# Designing a minibinder against a Bacillaceae MurR/RpiR family regulator

The target is a MurR/RpiR family transcriptional regulator from Bacillaceae.

Target sequence: MEYLAENLIYGIECSMSKFTRTEEELAKYILQQPDEVSQLTISQIAKKLHISPATITRFCQKLTFSGFNEFRHELKRFVDLQNTPTIMKNIKQVDYFAKLYQDHLEPV

Starting binder: SQKEILFRQILALGKQGKFKDVVKVGMEFLKLAEAEAKTPKEKQHFADLAFPIANIAKNNGMKKEEDEIRAAIKAQ

Backbone model:
């Protein structure tokens, strides 16, 4: 899950040169205001950027999502990761490391 | 074994909140795990173990260590 969220932002940045003008404006808004976008409906974004909801849907599908709802879900995961306190992130990583090593040591 | 000693050190350091030291000891652990990884499954297991250590390095501003660990993952 954490890797998909990082791939989302990386994918948008790497695709910028291939976007139409409208798609570029949408991409820049997402990159500058990911928290805000993750909380808005497709209609609210469409109104704010003066674009159609269909344009937003096609943009998400170009990034390999089924539509805006799937895209928004992954964007929210990215925002949640940014808002997680660093100490909690580190604790979770140590716990995950320990689980992986201990599970591998038990041959059956 | 040396890996088990390092593993216990990582857990103890993590409980103390000494995450920069977790990365340093974790890199020693990963060197041993990398040297032992011969099959594709073992190499993937090494990479799986290395990701959380690289993430801790990133979270603590340890850019050199993060880059070194991620390069080792890519080399598998």

All structures and binding effects here come from computation, and none has been measured.

## Binder helices 1 to 3 and the target's C-terminal helix

The first design, p.Glu4Lys + p.Phe7Pro + p.Phe29Met, is predicted to bind less tightly than the starting binder. Originally, binder Phe7 lies against the target's Phe97, Ala98, Tyr101 and Gln102, Phe29 shares Phe97 and Tyr101, and Glu4 only grazes the target. The variant has no reliable pose, so its contacts are unknown. Losing aromatic rings and putting proline into helix 1 are both plausible causes.

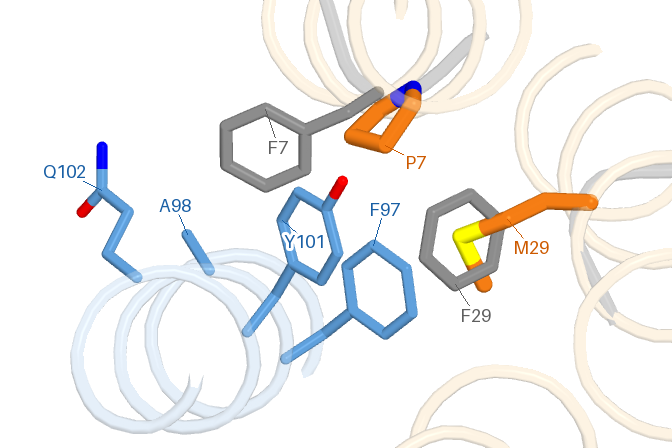
The p.Phe7Pro and p.Phe29Met swaps laid onto the earlier pose near target Phe97 and Tyr101, with old side chains gray, new ones orange and target residues blue. Here and below, any dashes link polar atoms that lie close in one sampled model; the description keeps to bonds found in a majority of the models.

The affinity of p.Phe7Gln + p.Phe19Tyr + p.His45Ser is estimated to be lower than that of the starting binder. In helix 2, Tyr19 keeps the target's Asn90 and Val94 and adds Ile87, while Ser45 still meets target His104. Gln7, however, holds on to only Tyr101, making the lost ring my main suspect.

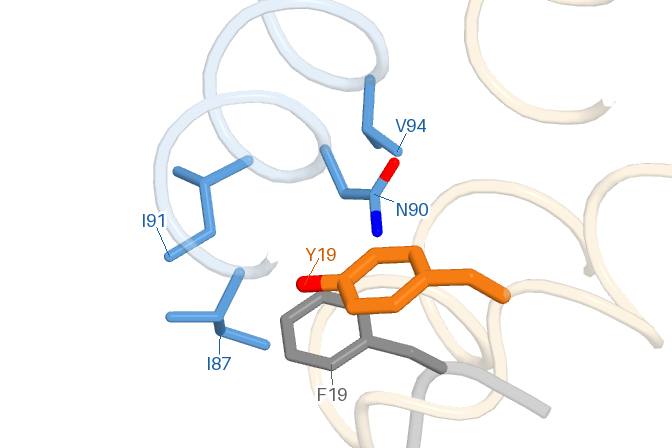
The p.Phe19Tyr swap beside target Ile87, Asn90, Ile91 and Val94.

The predicted effect of p.Asp48His + p.Asn59Leu is stronger binding. In helix 3, Leu59 gives up a hydrogen bond to target Asn90 and packs against both Lys89 and Asn90, while binder Ile56 gains target Val94. His48, like the aspartate, only brushes target Leu100. Extra nonpolar packing or the removed charge could be responsible. This becomes the working design.

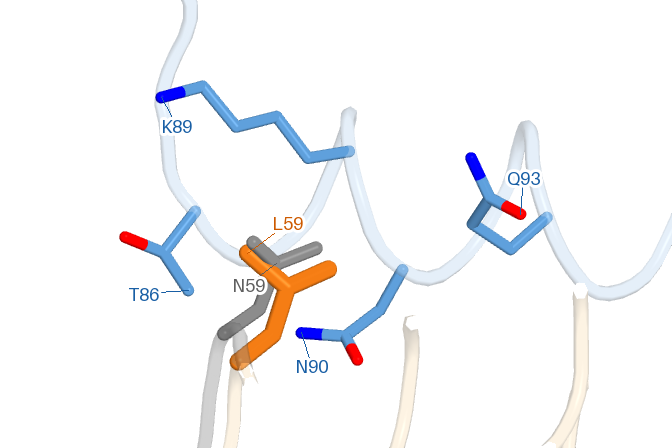
The p.Asn59Leu swap beside target Thr86, Lys89, Asn90 and Gln93.

With p.Phe7Glu + p.Asn55Met, the modelled interaction suffers badly. No dependable pose emerges. Binder Phe7 had covered the target's Phe97 patch, and Asn55 had hydrogen-bonded to target Gln93. A carboxylate should suit that greasy patch poorly, but this design cannot separate the swaps.

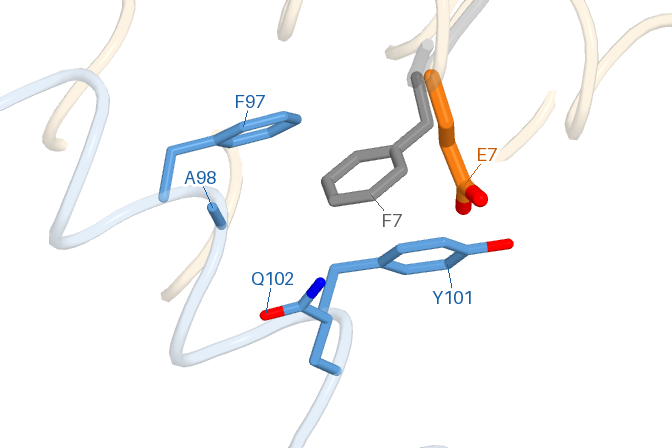
The p.Phe7Glu swap laid onto the earlier pose near target Phe97, Ala98, Tyr101 and Gln102.

The p.His45Phe + p.Pro52Leu complex is predicted to be less tight than the working design's. Binder Phe45 adds the target's Leu100 and Tyr101 to its His104 contact. Leu52 keeps target Tyr96 and Phe97 but trades Gln93 for Leu4. The contacts don't explain the decline, though the extra bulk may change how helix 3 sits.

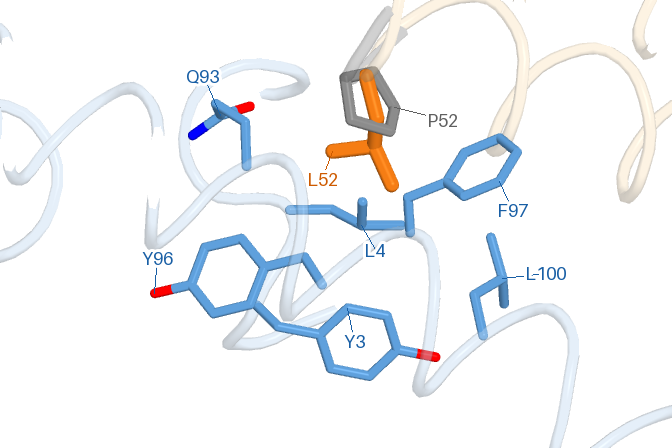
The p.Pro52Leu swap near target Leu4, Gln93, Tyr96 and Phe97, with the old binder laid onto the new pose.

For p.Phe7Gln + p.Asn60Ser, estimated affinity is lower than the working design's. Binder Gln7 again reaches only target Tyr101, and the shorter Ser60 loses the hydrogen bond to target Asn90. Binder Leu11 picks up Ala98, but Ile56 lets go of Val94. Either swap could account for the drop.

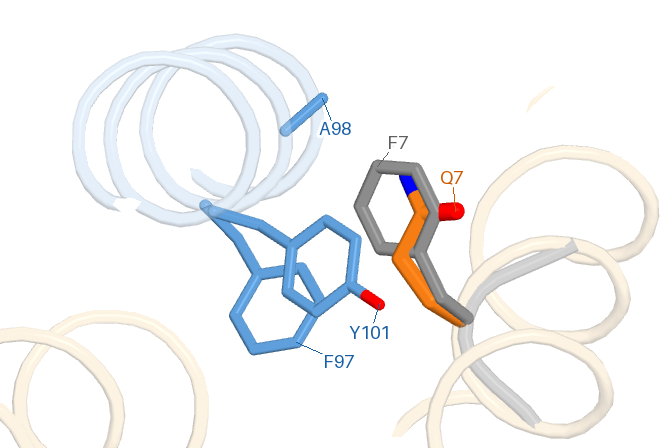
The p.Phe7Gln swap near target Phe97, Ala98 and Tyr101, with the old binder laid onto the new pose.

The expected effect of p.Phe7Val + p.Leu49Val is weaker binding. Binder Val7 keeps the target's Phe97 and Tyr101 but misses Ala98 and Gln102. Val49 keeps Phe97 and Leu100 but falls short of Tyr101. Both remain hydrophobic, which suggests that this surface needs reach as well as grease.

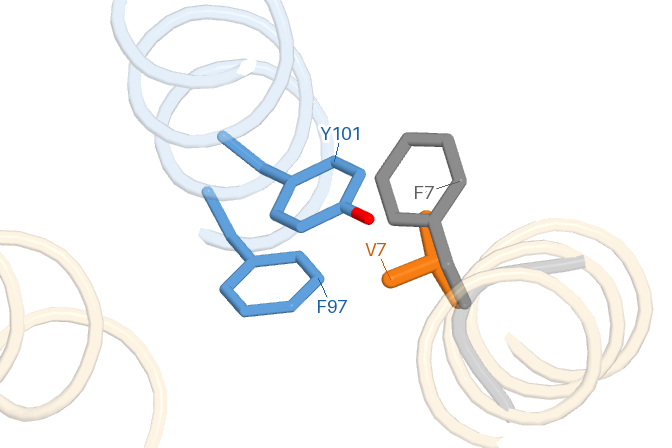
The p.Phe7Val swap near target Phe97 and Tyr101, with the old binder laid onto the new pose.

## Contacts across both target helices

With p.Asn55Met + p.Leu59Asn + p.Arg70Ile, the computed interaction is essentially unaffected. Binder Met55 replaces the hydrogen bond to target Gln93 with packing on Glu6, Tyr10 and Gln93. In helix 4, Ile70 meets target Tyr10 where arginine had no steady partner, and binder Ala54 also engages that ring.

Binder Asn59 regains its bond to target Asn90, but Asn60 loses its own and Ile56 leaves Val94. The gains and losses may cancel, and the working design stays.

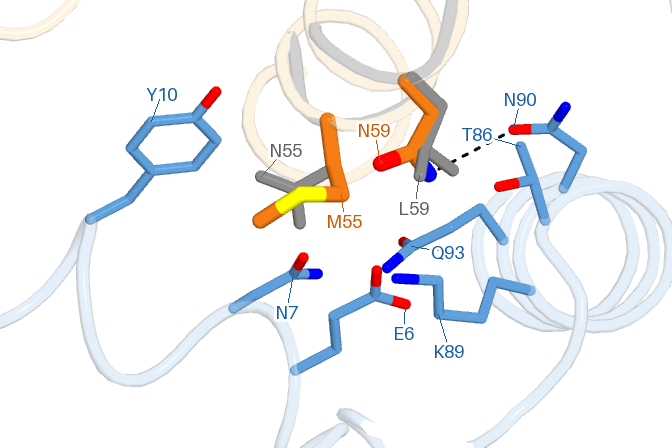
The p.Asn55Met and p.Leu59Asn swaps near target Glu6, Tyr10, Asn90 and Gln93, with the old binder laid onto the new pose.

The p.Glu4Arg + p.Ile53Thr variant is predicted to bind less tightly than the working design. Binder position 4 skims the target's Tyr101 and Leu105 with either charge. Ile53 had rested firmly on target Phe97, which the smaller, more polar threonine hardly reaches, so that seems the likelier cause.

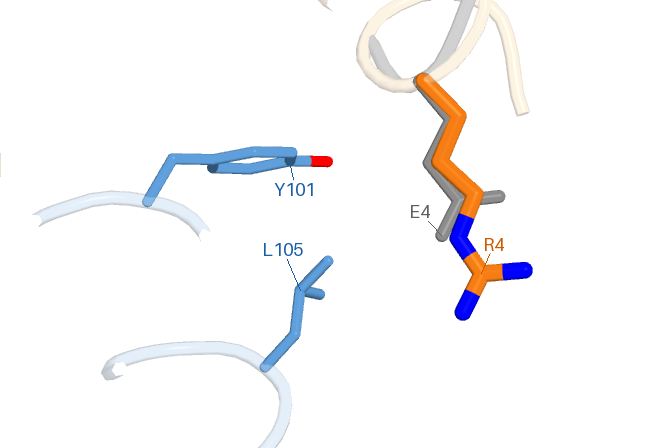
The p.Glu4Arg swap near target Tyr101 and Leu105, with the old binder laid onto the new pose.

The affinity of p.Pro52Thr + p.Leu59Asn + p.Arg70Ile is estimated to exceed the working design's. Binder Thr52 keeps the target's Gln93 and Phe97 while releasing Tyr96. Asn59 hydrogen-bonds to target Asn90, and Ile70 packs on Tyr10 and Cys14. Binder His48 now reaches target Met1 and Tyr3, although Asn55 loses its bond to Gln93.

Removing proline may let helix 3 settle against the target's N-terminal helix, but no swap is isolated. All three enter the working design, returning position 59 to its original residue.

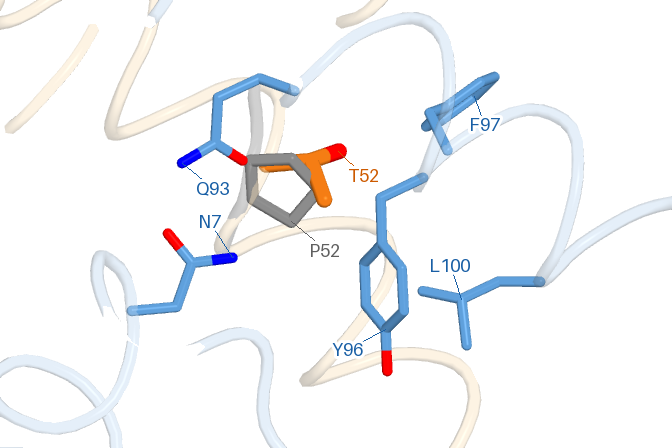
The p.Pro52Thr swap near target Gln93, Tyr96 and Phe97, with the old binder laid onto the new pose.

## Around the target's Tyr10

The predicted effect of p.Glu66Leu is much weaker binding. Glu66, in binder helix 4, both packs against target Tyr10 and hydrogen-bonds to it. Leucine keeps only the packing, and binder Phe51 loses target Gly11. Since this swap comes alone, it argues that the tyrosine needs a polar partner here.

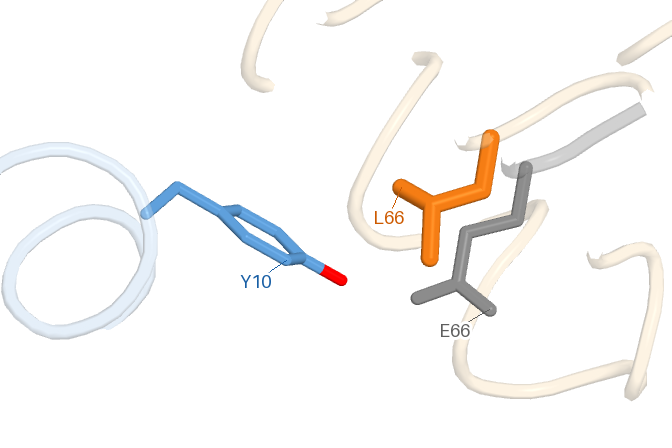
The p.Glu66Leu swap beside target Tyr10.

With p.Ala54Val, the predicted interaction suffers severely. Binder Ala54 sits against target Tyr10 and hydrogen-bonds to it through the backbone. Valine still touches the ring, but that bond disappears, as does the packing of binder Glu66 on Tyr10 and Ile70 on Cys14. The branched side chain probably crowds a close fit.

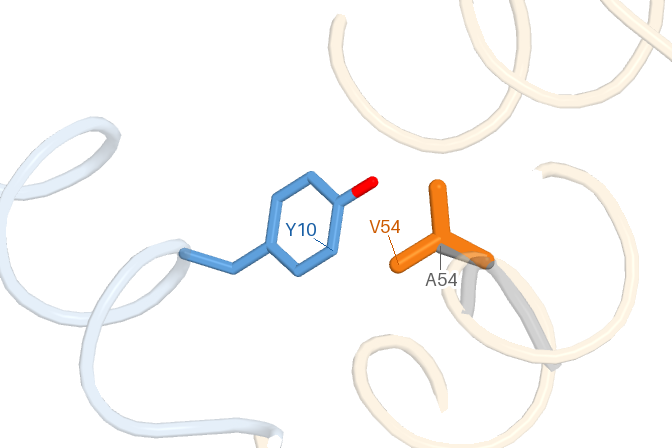
The p.Ala54Val swap beside target Tyr10.

The p.Ala54Ile + p.Ile56Leu variant is modelled as binding far less tightly than the working design. Binder Leu56 adds the target's Asn90 and Val94 to its Gln93 contact. Ile54, like valine, loses the backbone bond to target Tyr10, and binder Glu66 again stops packing there. Crowding at position 54 would fit both designs.

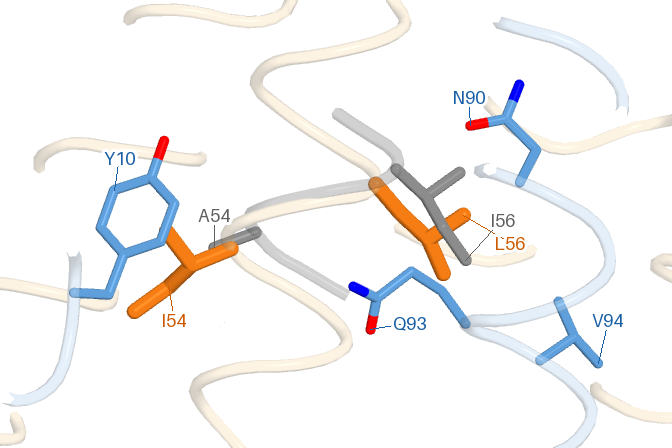
The p.Ala54Ile and p.Ile56Leu swaps near target Tyr10, Asn90, Gln93 and Val94.

For p.Gln44Asp + p.His45Met + p.Ala54Pro, estimated affinity falls far below the working design's. Binder position 44 stays marginal. Met45 keeps the target's Met1 and His104 but cannot make histidine's hydrogen bond to the Leu100 backbone. Pro54 retains both the packing and the bond to target Tyr10, so contacts reveal no fault there, though proline could strain helix 3.

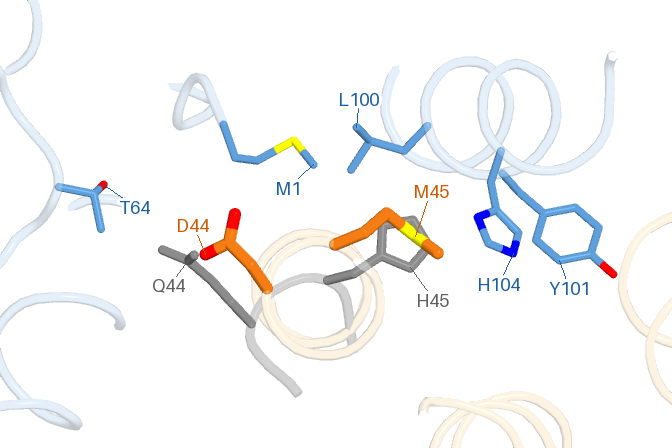
The p.Gln44Asp and p.His45Met swaps near target Met1, Leu100 and His104.

The computed effect of p.Asn55Met on its own is stronger binding. Binder Asn55 had hydrogen-bonded to target Asn7 and the Glu6 backbone while touching Tyr10 and Gln93. Methionine gives up those bonds and packs on Glu6, Ile9, Tyr10 and Gln93, and binder Asn59 gains a bond to Glu6. A long, flexible, nonpolar side chain seems to fill the space between the target helices better. The swap joins the working design.

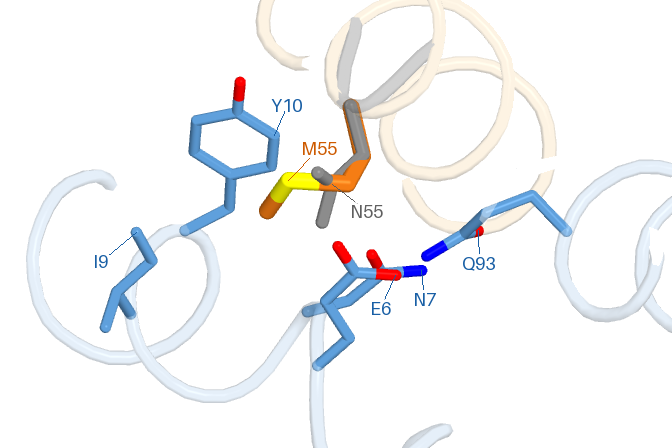
The p.Asn55Met swap among target Glu6, Asn7, Ile9, Tyr10 and Gln93.

## The binder's aromatic contacts

With p.Phe7Glu alone, the computed interaction suffers greatly. Binder Glu7 keeps target Tyr101 but abandons Phe97, Ala98 and Gln102. Elsewhere, binder Phe19 loses target Ile91 and Met55 loses Ile9, and new contacts from Leu11 and Val22 evidently don't compensate. This isolates position 7 and supports the need for a large hydrophobic side chain there.

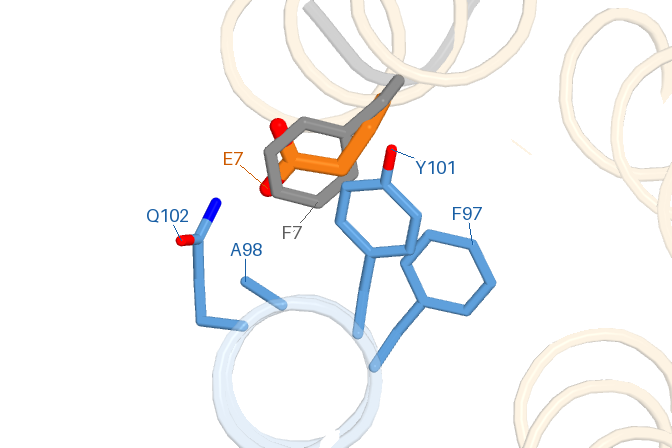
The p.Phe7Glu swap beside target Phe97, Ala98, Tyr101 and Gln102.

The p.Glu4Asp + p.Phe51Met + p.Met55Leu complex is predicted to be much less tight than the working design's. Binder Asp4 gains a hydrogen bond to target Tyr101. However, Met51 misses the target's Tyr3 and Cys14, which phenylalanine reached, and Leu55 trades Ile9 for Asn7. The bonds from binder Ala54 to Tyr10 and Asn59 to Glu6 also vanish. Poorer shape matching at 51, 55 or both is a reasonable inference.

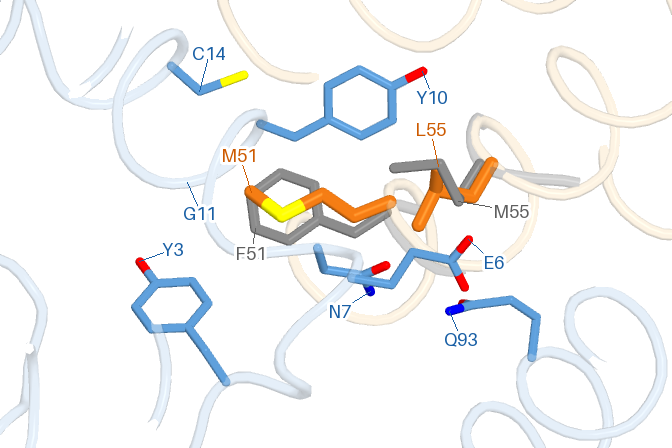
The p.Phe51Met and p.Met55Leu swaps near target Tyr3, Glu6, Asn7, Tyr10 and Cys14.

## What this target wants from a binder

The best design overall carries p.Asp48His + p.Pro52Thr + p.Asn55Met + p.Arg70Ile. It is predicted to bind far better than the starting binder, with a confidently modelled interface.

Final binder: SQKEILFRQILALGKQGKFKDVVKVGMEFLKLAEAEAKTPKEKQHFAHLAFTIAMIAKNNGMKKEEDEIIAAIKAQ

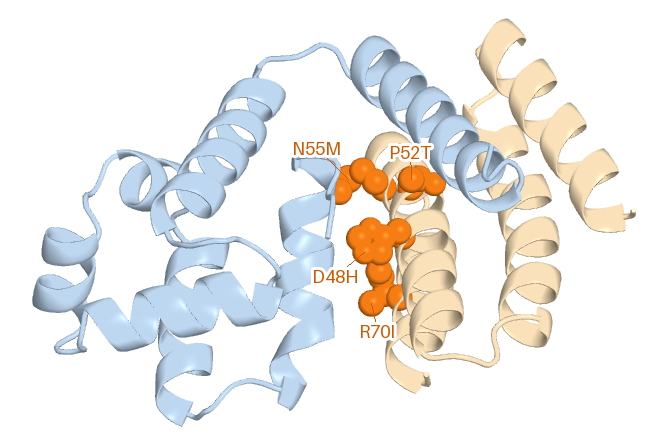
The whole final complex, with the target pale blue, the binder pale orange and side chains that differ from the start shown as orange spheres.

The predictions favor covering two target surfaces. Around the target's Phe97 and Tyr101, they favor large hydrophobic side chains. Binder Phe7 has the clearest support, backed by Ile10, Phe29, Leu49 and Ile53, with Phe19 nearby on target Val94.

Around the target's Tyr10, they favor a close fit: a small Ala54, a hydrogen-bonding Glu66 and a flexible, nonpolar Met55 that also reaches target Gln93. Binder Phe51 and Ile70 extend the packing to target Cys14. The model also retains His45 bonded to the target's Leu100 backbone, His48 on Met1 and Tyr3, Thr52 on Phe97, and Asn59 bonded to Glu6 and Asn90, though none of these was tested alone.

The predictions argue against charged or smaller residues at binder position 7, anything bulkier than alanine at 54, and a purely nonpolar residue at 66. Added hydrophobicity appears to pay only where it fits without disturbing the hydrogen bonds to target Tyr10.